Side-chain changes in a minibinder against archaeal uL23

The target is the archaeal large ribosomal subunit protein uL23.

Target sequence: MSQNQKDAGAEGSQDAAVKKKKEEARIQHPLTTEKAMRLMESENTLVFVVDKSSTKQAIKEAIEDLFSVKVAKVNTVRDAKGRKRAFVKFAPEVQAIDLATRLGMM

Starting binder sequence: SRMKEKRTLKEVLRLMKEMTGTKDKKVQKRLEKEIQKLAKKLPEKKAIAVLIILSIIVYILEYQPDEERARRAFEELFKLMEKVINN

The two are predicted to dock like this:
């Protein structure tokens, strides 16, 4: 996206690349709608960004307390930028889609 | 101490309300970073809760075009922050 979208006047005049760089520092939102919908439907799972020092047990307890729900399992993955993502599978009596809707994520 | 923790959480909530009450993206980004800094002063479980709520706020600001739905979601998130403050 970098150099060749610009025509004459070239260097750094108004462009989308500068806007994108500023947004890179922002805390990451949950996964894209496509992946999020698959996880909610087939796995009853929501994904959150958490601090890199967070343990699976601390994440589970925080989510259970925060949303008043039961969590079946938490898995964590580090992404390419070093951020930790928590994949939170809820107990069967909880519907991840309903929770996401209440939170404005859908 | 519990008193210091509560003051930090109340400041977080104040900043979240300011963040959602402006359309200025530069202000939003500055407040987001300040909230992250305050979260580092909290016990692990409360820091996790704050950062989860913050990430949802950021998502809504970026991707929810319906202002009424966004407003309702922010109200729910502020209630969750009150729960965090009082526990």
């Amino acid at each position: 996206m970098s150099q060749n979208q610009k025509d004459a006047g070239a260097e750094g005049s108004q462009d989308a690349a500068v806007k994108k760089k500023k947004e890179e520092a922002r805390i990451q939102h949950p996964l894209t709608t496509e992946k999020a919908m698959r996880l909610m439907e087939s796995e009853n799972t929501l994904v959150f960004v958490v601090d890199k020092s967070s343990t699976k047990q601390a994440i589970k307890e925080a989510i259970e307390d925060l949303f008043s729900v039961k969590v079946a399992k938490v898995n964590t993955v580090r992404d390419a930028k070093g951020r930790k993502r928590a994949f939170v599978k809820f107990a069967p009596e909880v519907q991840a889609i309903d929770l996401a809707t209440r939170l404005g994520m859908m | 101490s519990r008193m210091k923790e509560k003051r930090t959480l109340k400041e977080v909530l104040r900043l979240m309300k300011e963040m959602t009450g402006t359309k200025d993206k530069k202000v939003q980004k500055r407040l987001e970073k300040e909230i992250q800094k305050l979260a580092k002063k909290l016990p692990e479980k409360k820091a996790i809760a704050v950062l989860i709520i913050l990430s949802i706020i950021v998502y809504i600001l970026e991707y929810q075009p319906d202002e009424e739905r966004a407003r309702r979601a922010f109200e729910e998130l502020f209630k969750l922050m009150e729960k965090v403050i009082n526990n």

All structures and outcomes here are computed, so each verdict reflects a predicted interface and not a measurement.

The first step is I60->V, at a helix 3 residue of the binder that only grazes target L103 and G104. Predicted binding is improved, and this becomes the parent sequence. V60 rests against target G104, and binder Q64 gains a hydrogen bond to that residue's backbone, perhaps because the shorter side chain allows a closer approach.

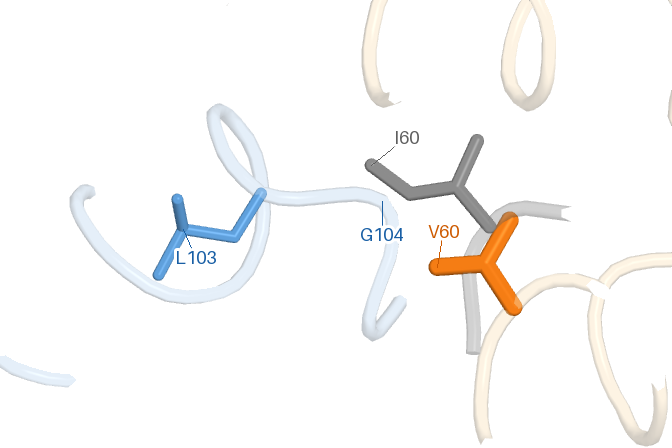
I60->V beside target L103 and G104, with the old side chain gray, the new one orange and target residues blue. Throughout, dashed lines are the polar contacts of just the one model drawn; the text goes by what most predictions agree on, which may be fewer bonds.

R69->K, in helix 4, replaces an arginine hydrogen-bonded to the backbone of target M106. Predicted binding is unchanged, so the parent stays. Lysine hardly reaches M106, suggesting that this bond contributes little.

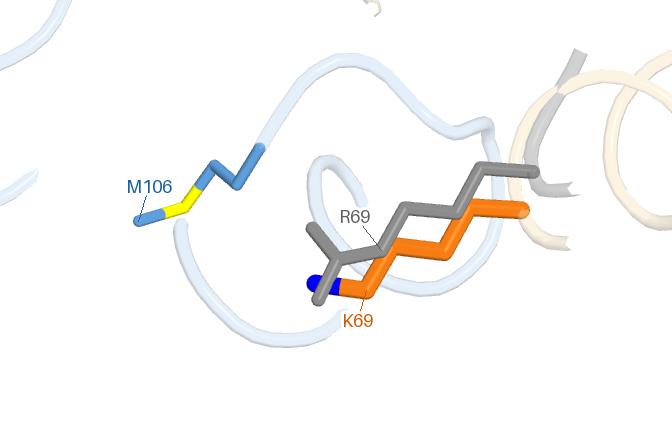
R69->K beside target M106.

Next comes Q28->Y + Y59->T + A73->V + L77->V. Binder Q28 has no lasting contact, Y59 lies against target M105, and A73 meets target L103, which L77 just brushes. The variant is a poorer predicted binder. The pose shifts, T59 meets target P30, V73 adds target G104, and binder I56 loses target F48 and M105. That lost hydrophobic packing may be the cost, though no single change can be blamed.

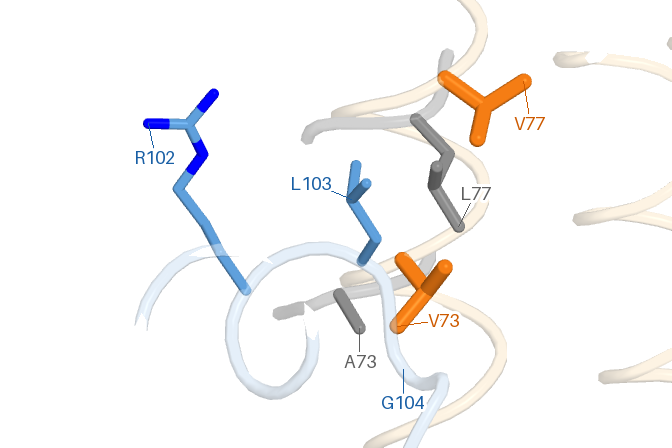
A73->V and L77->V near target R102, L103 and G104.

In Q28->I + I48->Y + L54->A + E76->D, two old residues engage the target: I48 touches target S54, A58 and A62, and E76 forms a salt bridge with target R102. The set is predicted to destabilize the complex. Y48 loses A62, the shorter D76 loses the bridge, and binder K83 lets go of the target D65 backbone. Any of these could contribute.

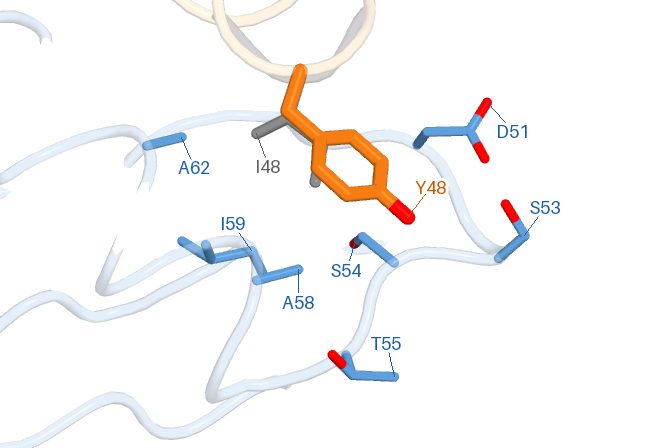
I48->Y among target S54, A58, I59 and A62.

R69->Y again replaces the arginine bonded to target M106. Predicted binding holds level, and R69 stays. Tyrosine contacts target T101 and G104 and hydrogen-bonds to the T101 backbone, apparently without net benefit.

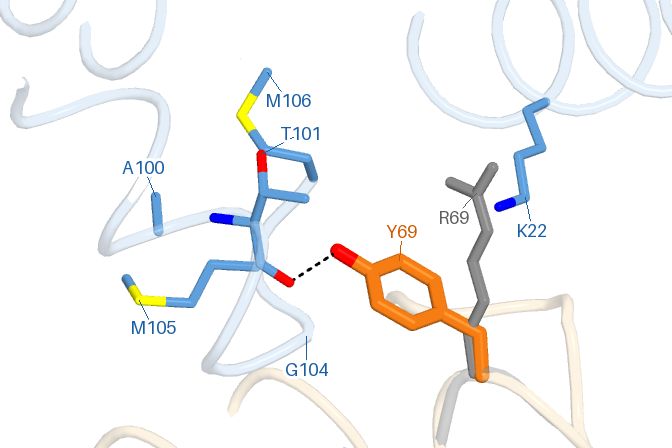
R69->Y near target T101, G104 and M106, with the old binder overlaid on the new pose.

K23->Q + I53->Y + A73->L + L80->Y alters a loop lysine with no steady contact and three interface residues: I53 touches target L66, A73 target L103, and L80 target L66 and F67. Predicted binding is greatly reduced. No reliable pose emerges, so contacts cannot explain it, although three enlarged side chains could crowd this hydrophobic surface.

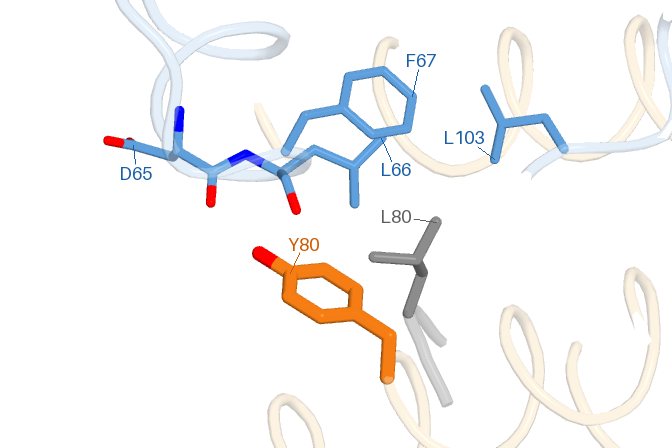
L80->Y near target L66 and F67, with the variant overlaid on the parent's pose.

I56->Y changes a helix 3 residue nestled against target F48, L103 and M105. The result is a poorer predicted binder. Tyrosine keeps all three partners, but binder Q64 loses its bond to target G104, so the bulky ring may hold this end of the helix away.

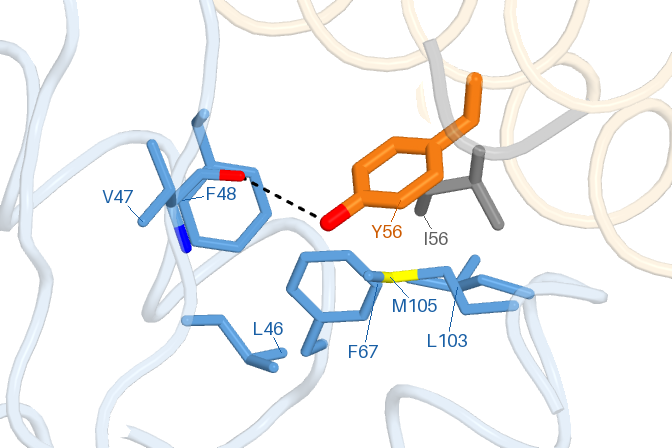
I56->Y among target F48, L103 and M105.

I52->A shortens a helix 3 side chain that contacts target F48, I63 and F67. The change is predicted to stabilize the complex and is carried forward. Alanine keeps only F48, while binder E44, I48 and L51 pick up target A58, I59 and V50, respectively. A small residue here probably lets the whole helix seat better, outweighing its own lost contacts.

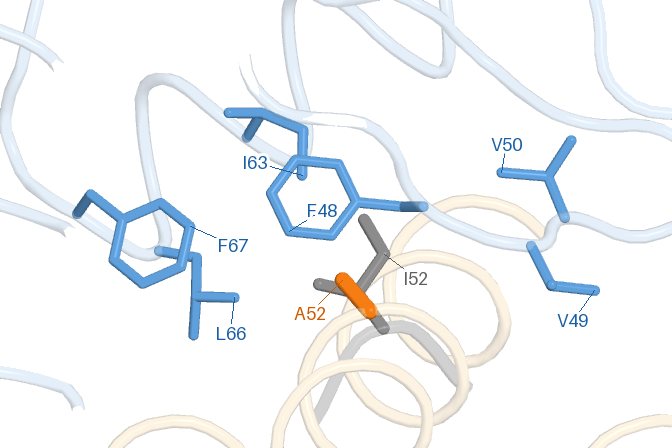
I52->A facing target F48, I63 and F67.

The next step is K45->N + I48->V + I56->L + L80->R. K45 forms a salt bridge with target D65, and I48 touches target S54, A58, I59 and A62. I56 meets target F48, L103 and M105, and L80 covers target L66 and F67. Predicted binding is sharply reduced. The bridge disappears, V48 keeps only I59 and A62, L56 trades L103 for F67, and R80 bonds to the L66 backbone. Losing an ion pair while placing a charge against hydrophobic residues is a plausible cause, but neither is tested alone.

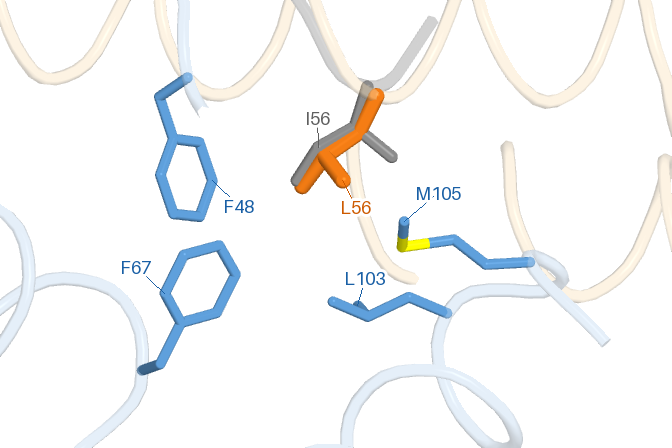
I56->L among target F48, F67, L103 and M105.

L51->E + A52->V + Y59->M + V60->I runs along helix 3, where L51 touches target V50 and D51, A52 target F48, Y59 target A36 and M105, and V60 target G104. Predicted binding is unchanged, and the parent is kept. E51 bonds to the D51 backbone but brings like charges together, V52 adds target I63, L66 and F67, and binder Q64 loses its bonds to the target backbone. Gains and losses may cancel.

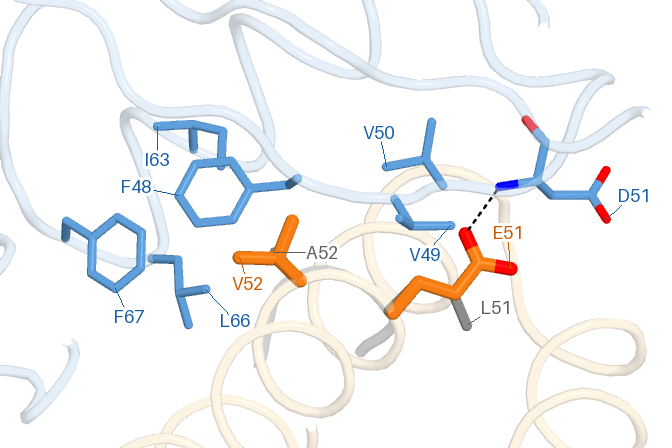
A52->V and L51->E near target F48, V50, D51 and I63.

In V60->I + Y63->N + A73->G + E76->R, V60 starts against target G104 and Y63 against target T32. A73 skims target R102 through G104, and E76 now only brushes R102. This is a better predicted binder and becomes the parent sequence. I60 adds target M105, N63 hydrogen-bonds to target T33, and R76 lies along target R102 and L103 despite the like charge. The new packing and bond may outweigh the repulsion, but credit belongs to the set.

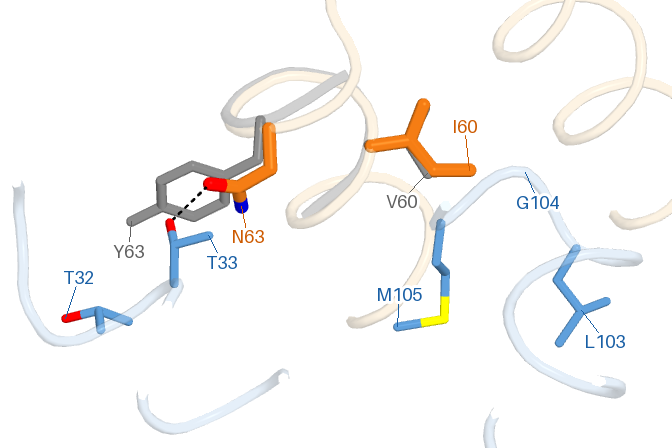
V60->I and Y63->N near target T32, T33, G104 and M105.

K45->R replaces the lysine that touches target E61 and A62 and pairs with target D65. Predicted binding is about the same, so K45 stays. Arginine preserves the salt bridge, suggesting that either positive residue serves.

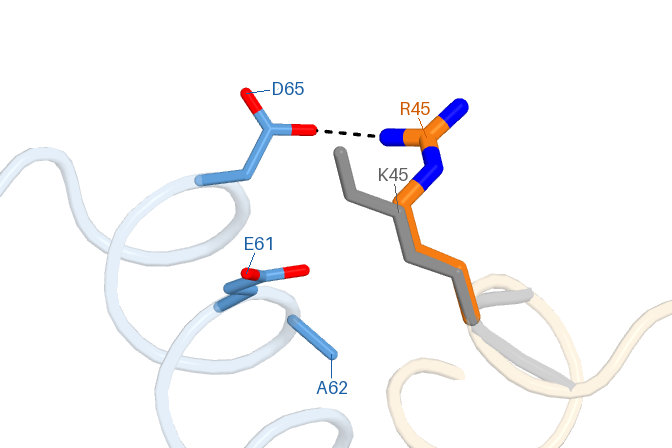
K45->R beside target E61, A62 and D65.

E44->V + I48->H + A52->Y + Y59->M follows. E44 bonds to the target T55 backbone, I48 sits among target S54, A58, I59 and A62, A52 faces target F48, and Y59 meets target A36 and M105. The variant is a far poorer predicted binder. It cannot be placed reliably, so crowding by tyrosine at position 52 is only a guess.

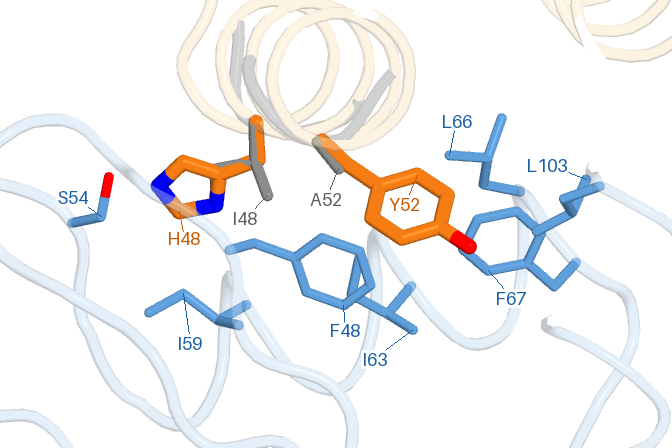
A52->Y and I48->H near target F48, S54, I59 and I63, with the variant overlaid on the parent's pose.

K6->R changes a helix 1 residue with no persistent target contact. Predicted binding is unaffected, and the parent stands. Arginine finds no partner either, which likely explains the indifference.

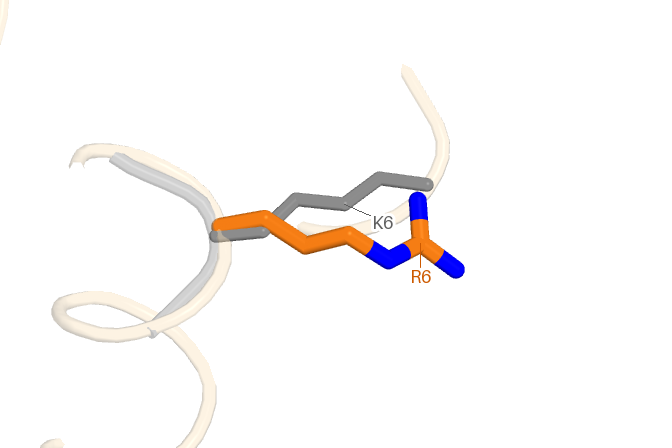
K6->R, with no target residue close enough to draw.

A52->M lengthens the side chain facing target F48. It is predicted to destabilize the complex severely. Methionine reaches target I63 and L66 as well, but binder A49 loses L66 and binder I56 loses target F67. Bulk here seems to make its contacts at the neighbors' expense.

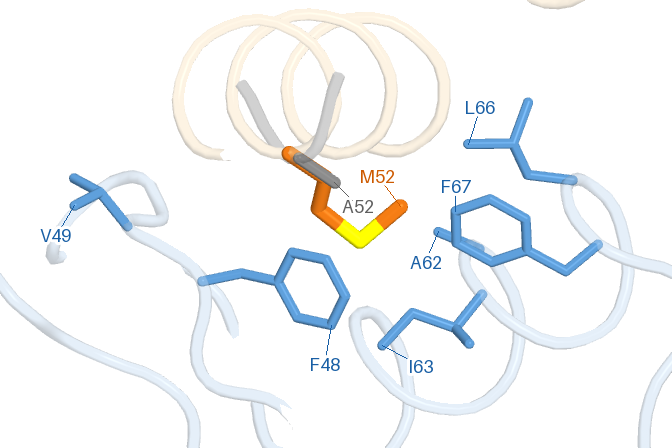
A52->M among target F48, I63, L66 and F67.

In A49->Q + S55->N + Y59->F + R76->E, A49 starts on target L66, while S55 touches target F48 and bonds to the target V49 backbone. Y59 meets target A36 and M105, and R76 target R102 and L103. Predicted binding is reduced. The binder shifts, taking N55 to target Q28 and F59 to target H29, P30 and T32. E76 forms a salt bridge with R102, which apparently cannot make up for the displaced helix 3 contacts.

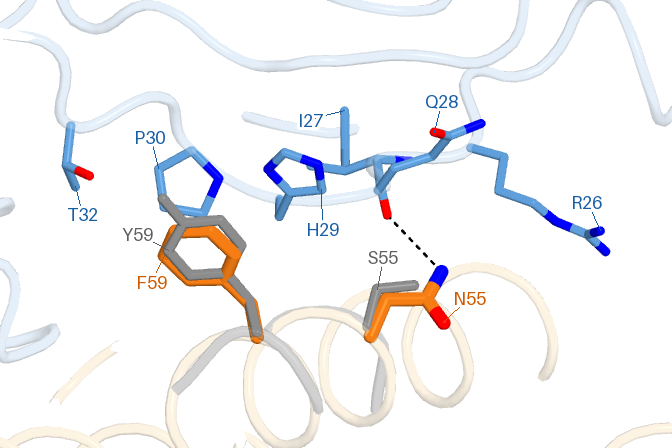
Y59->F and S55->N near target Q28, H29, P30 and T32, with the old binder overlaid on the new pose.

I56->T puts a smaller, more polar residue where isoleucine touches target F48, F67, L103 and M105. Predicted binding is essentially unchanged, and I56 stays. Threonine retains L103 and M105, so this site seems to tolerate shrinking better than growth.

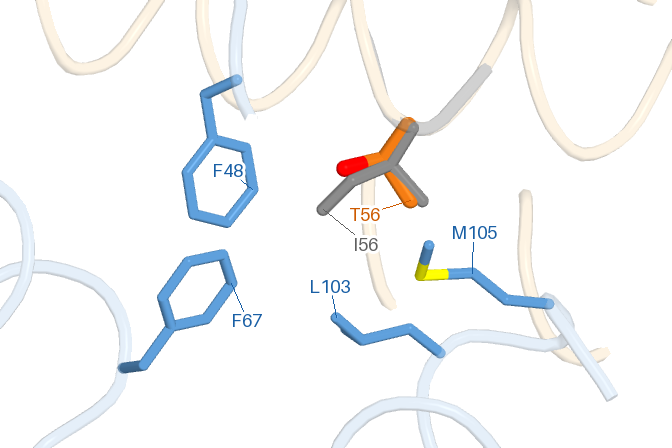
I56->T among target F48, F67, L103 and M105.

The best design overall is a far better predicted binder than the start. It carries I52->A + Y63->N + A73->G + E76->R, with position 60 back at isoleucine.

Final binder sequence: SRMKEKRTLKEVLRLMKEMTGTKDKKVQKRLEKEIQKLAKKLPEKKAIAVLAILSIIVYILENQPDEERARRGFERLFKLMEKVINN

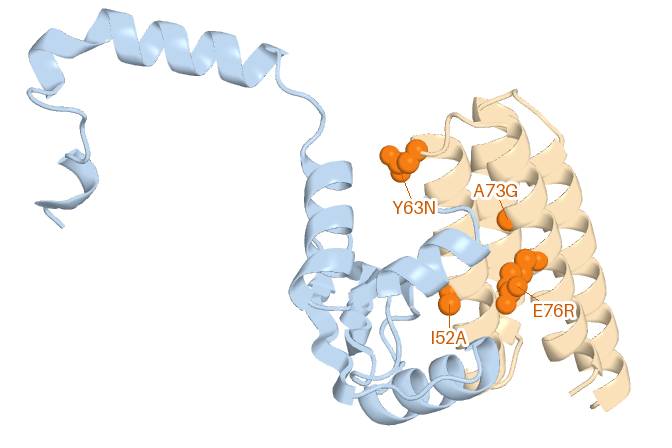
The final complex, with the target pale blue, the binder pale orange and side chains that differ from the start as orange spheres.

The predictions favor a closely seated helix 3 with a small residue at binder position 52, opposite target F48. Alanine does best there, valine is tolerated in one combination, and methionine is very costly. Around it, nonpolar binder residues I48, A49, L51, I53, I56 and I60, with L80 from helix 4, cover a surface that includes target A62, L66, F67, L103 and M105. Position 56 also accepts threonine.

The favored design adds polar anchors: lysine or arginine at 45 for target D65, N63 for target T33, and hydrogen bonds from E44, S55, Q64 and K83 to the target backbone. N63, G73 and R76 are supported only as part of a group. The predictions argue against bulk at 52 and 56 and, less surely because the changes come in sets, against rings at 48, larger residues at 53 and 80, and losing the charge at 45.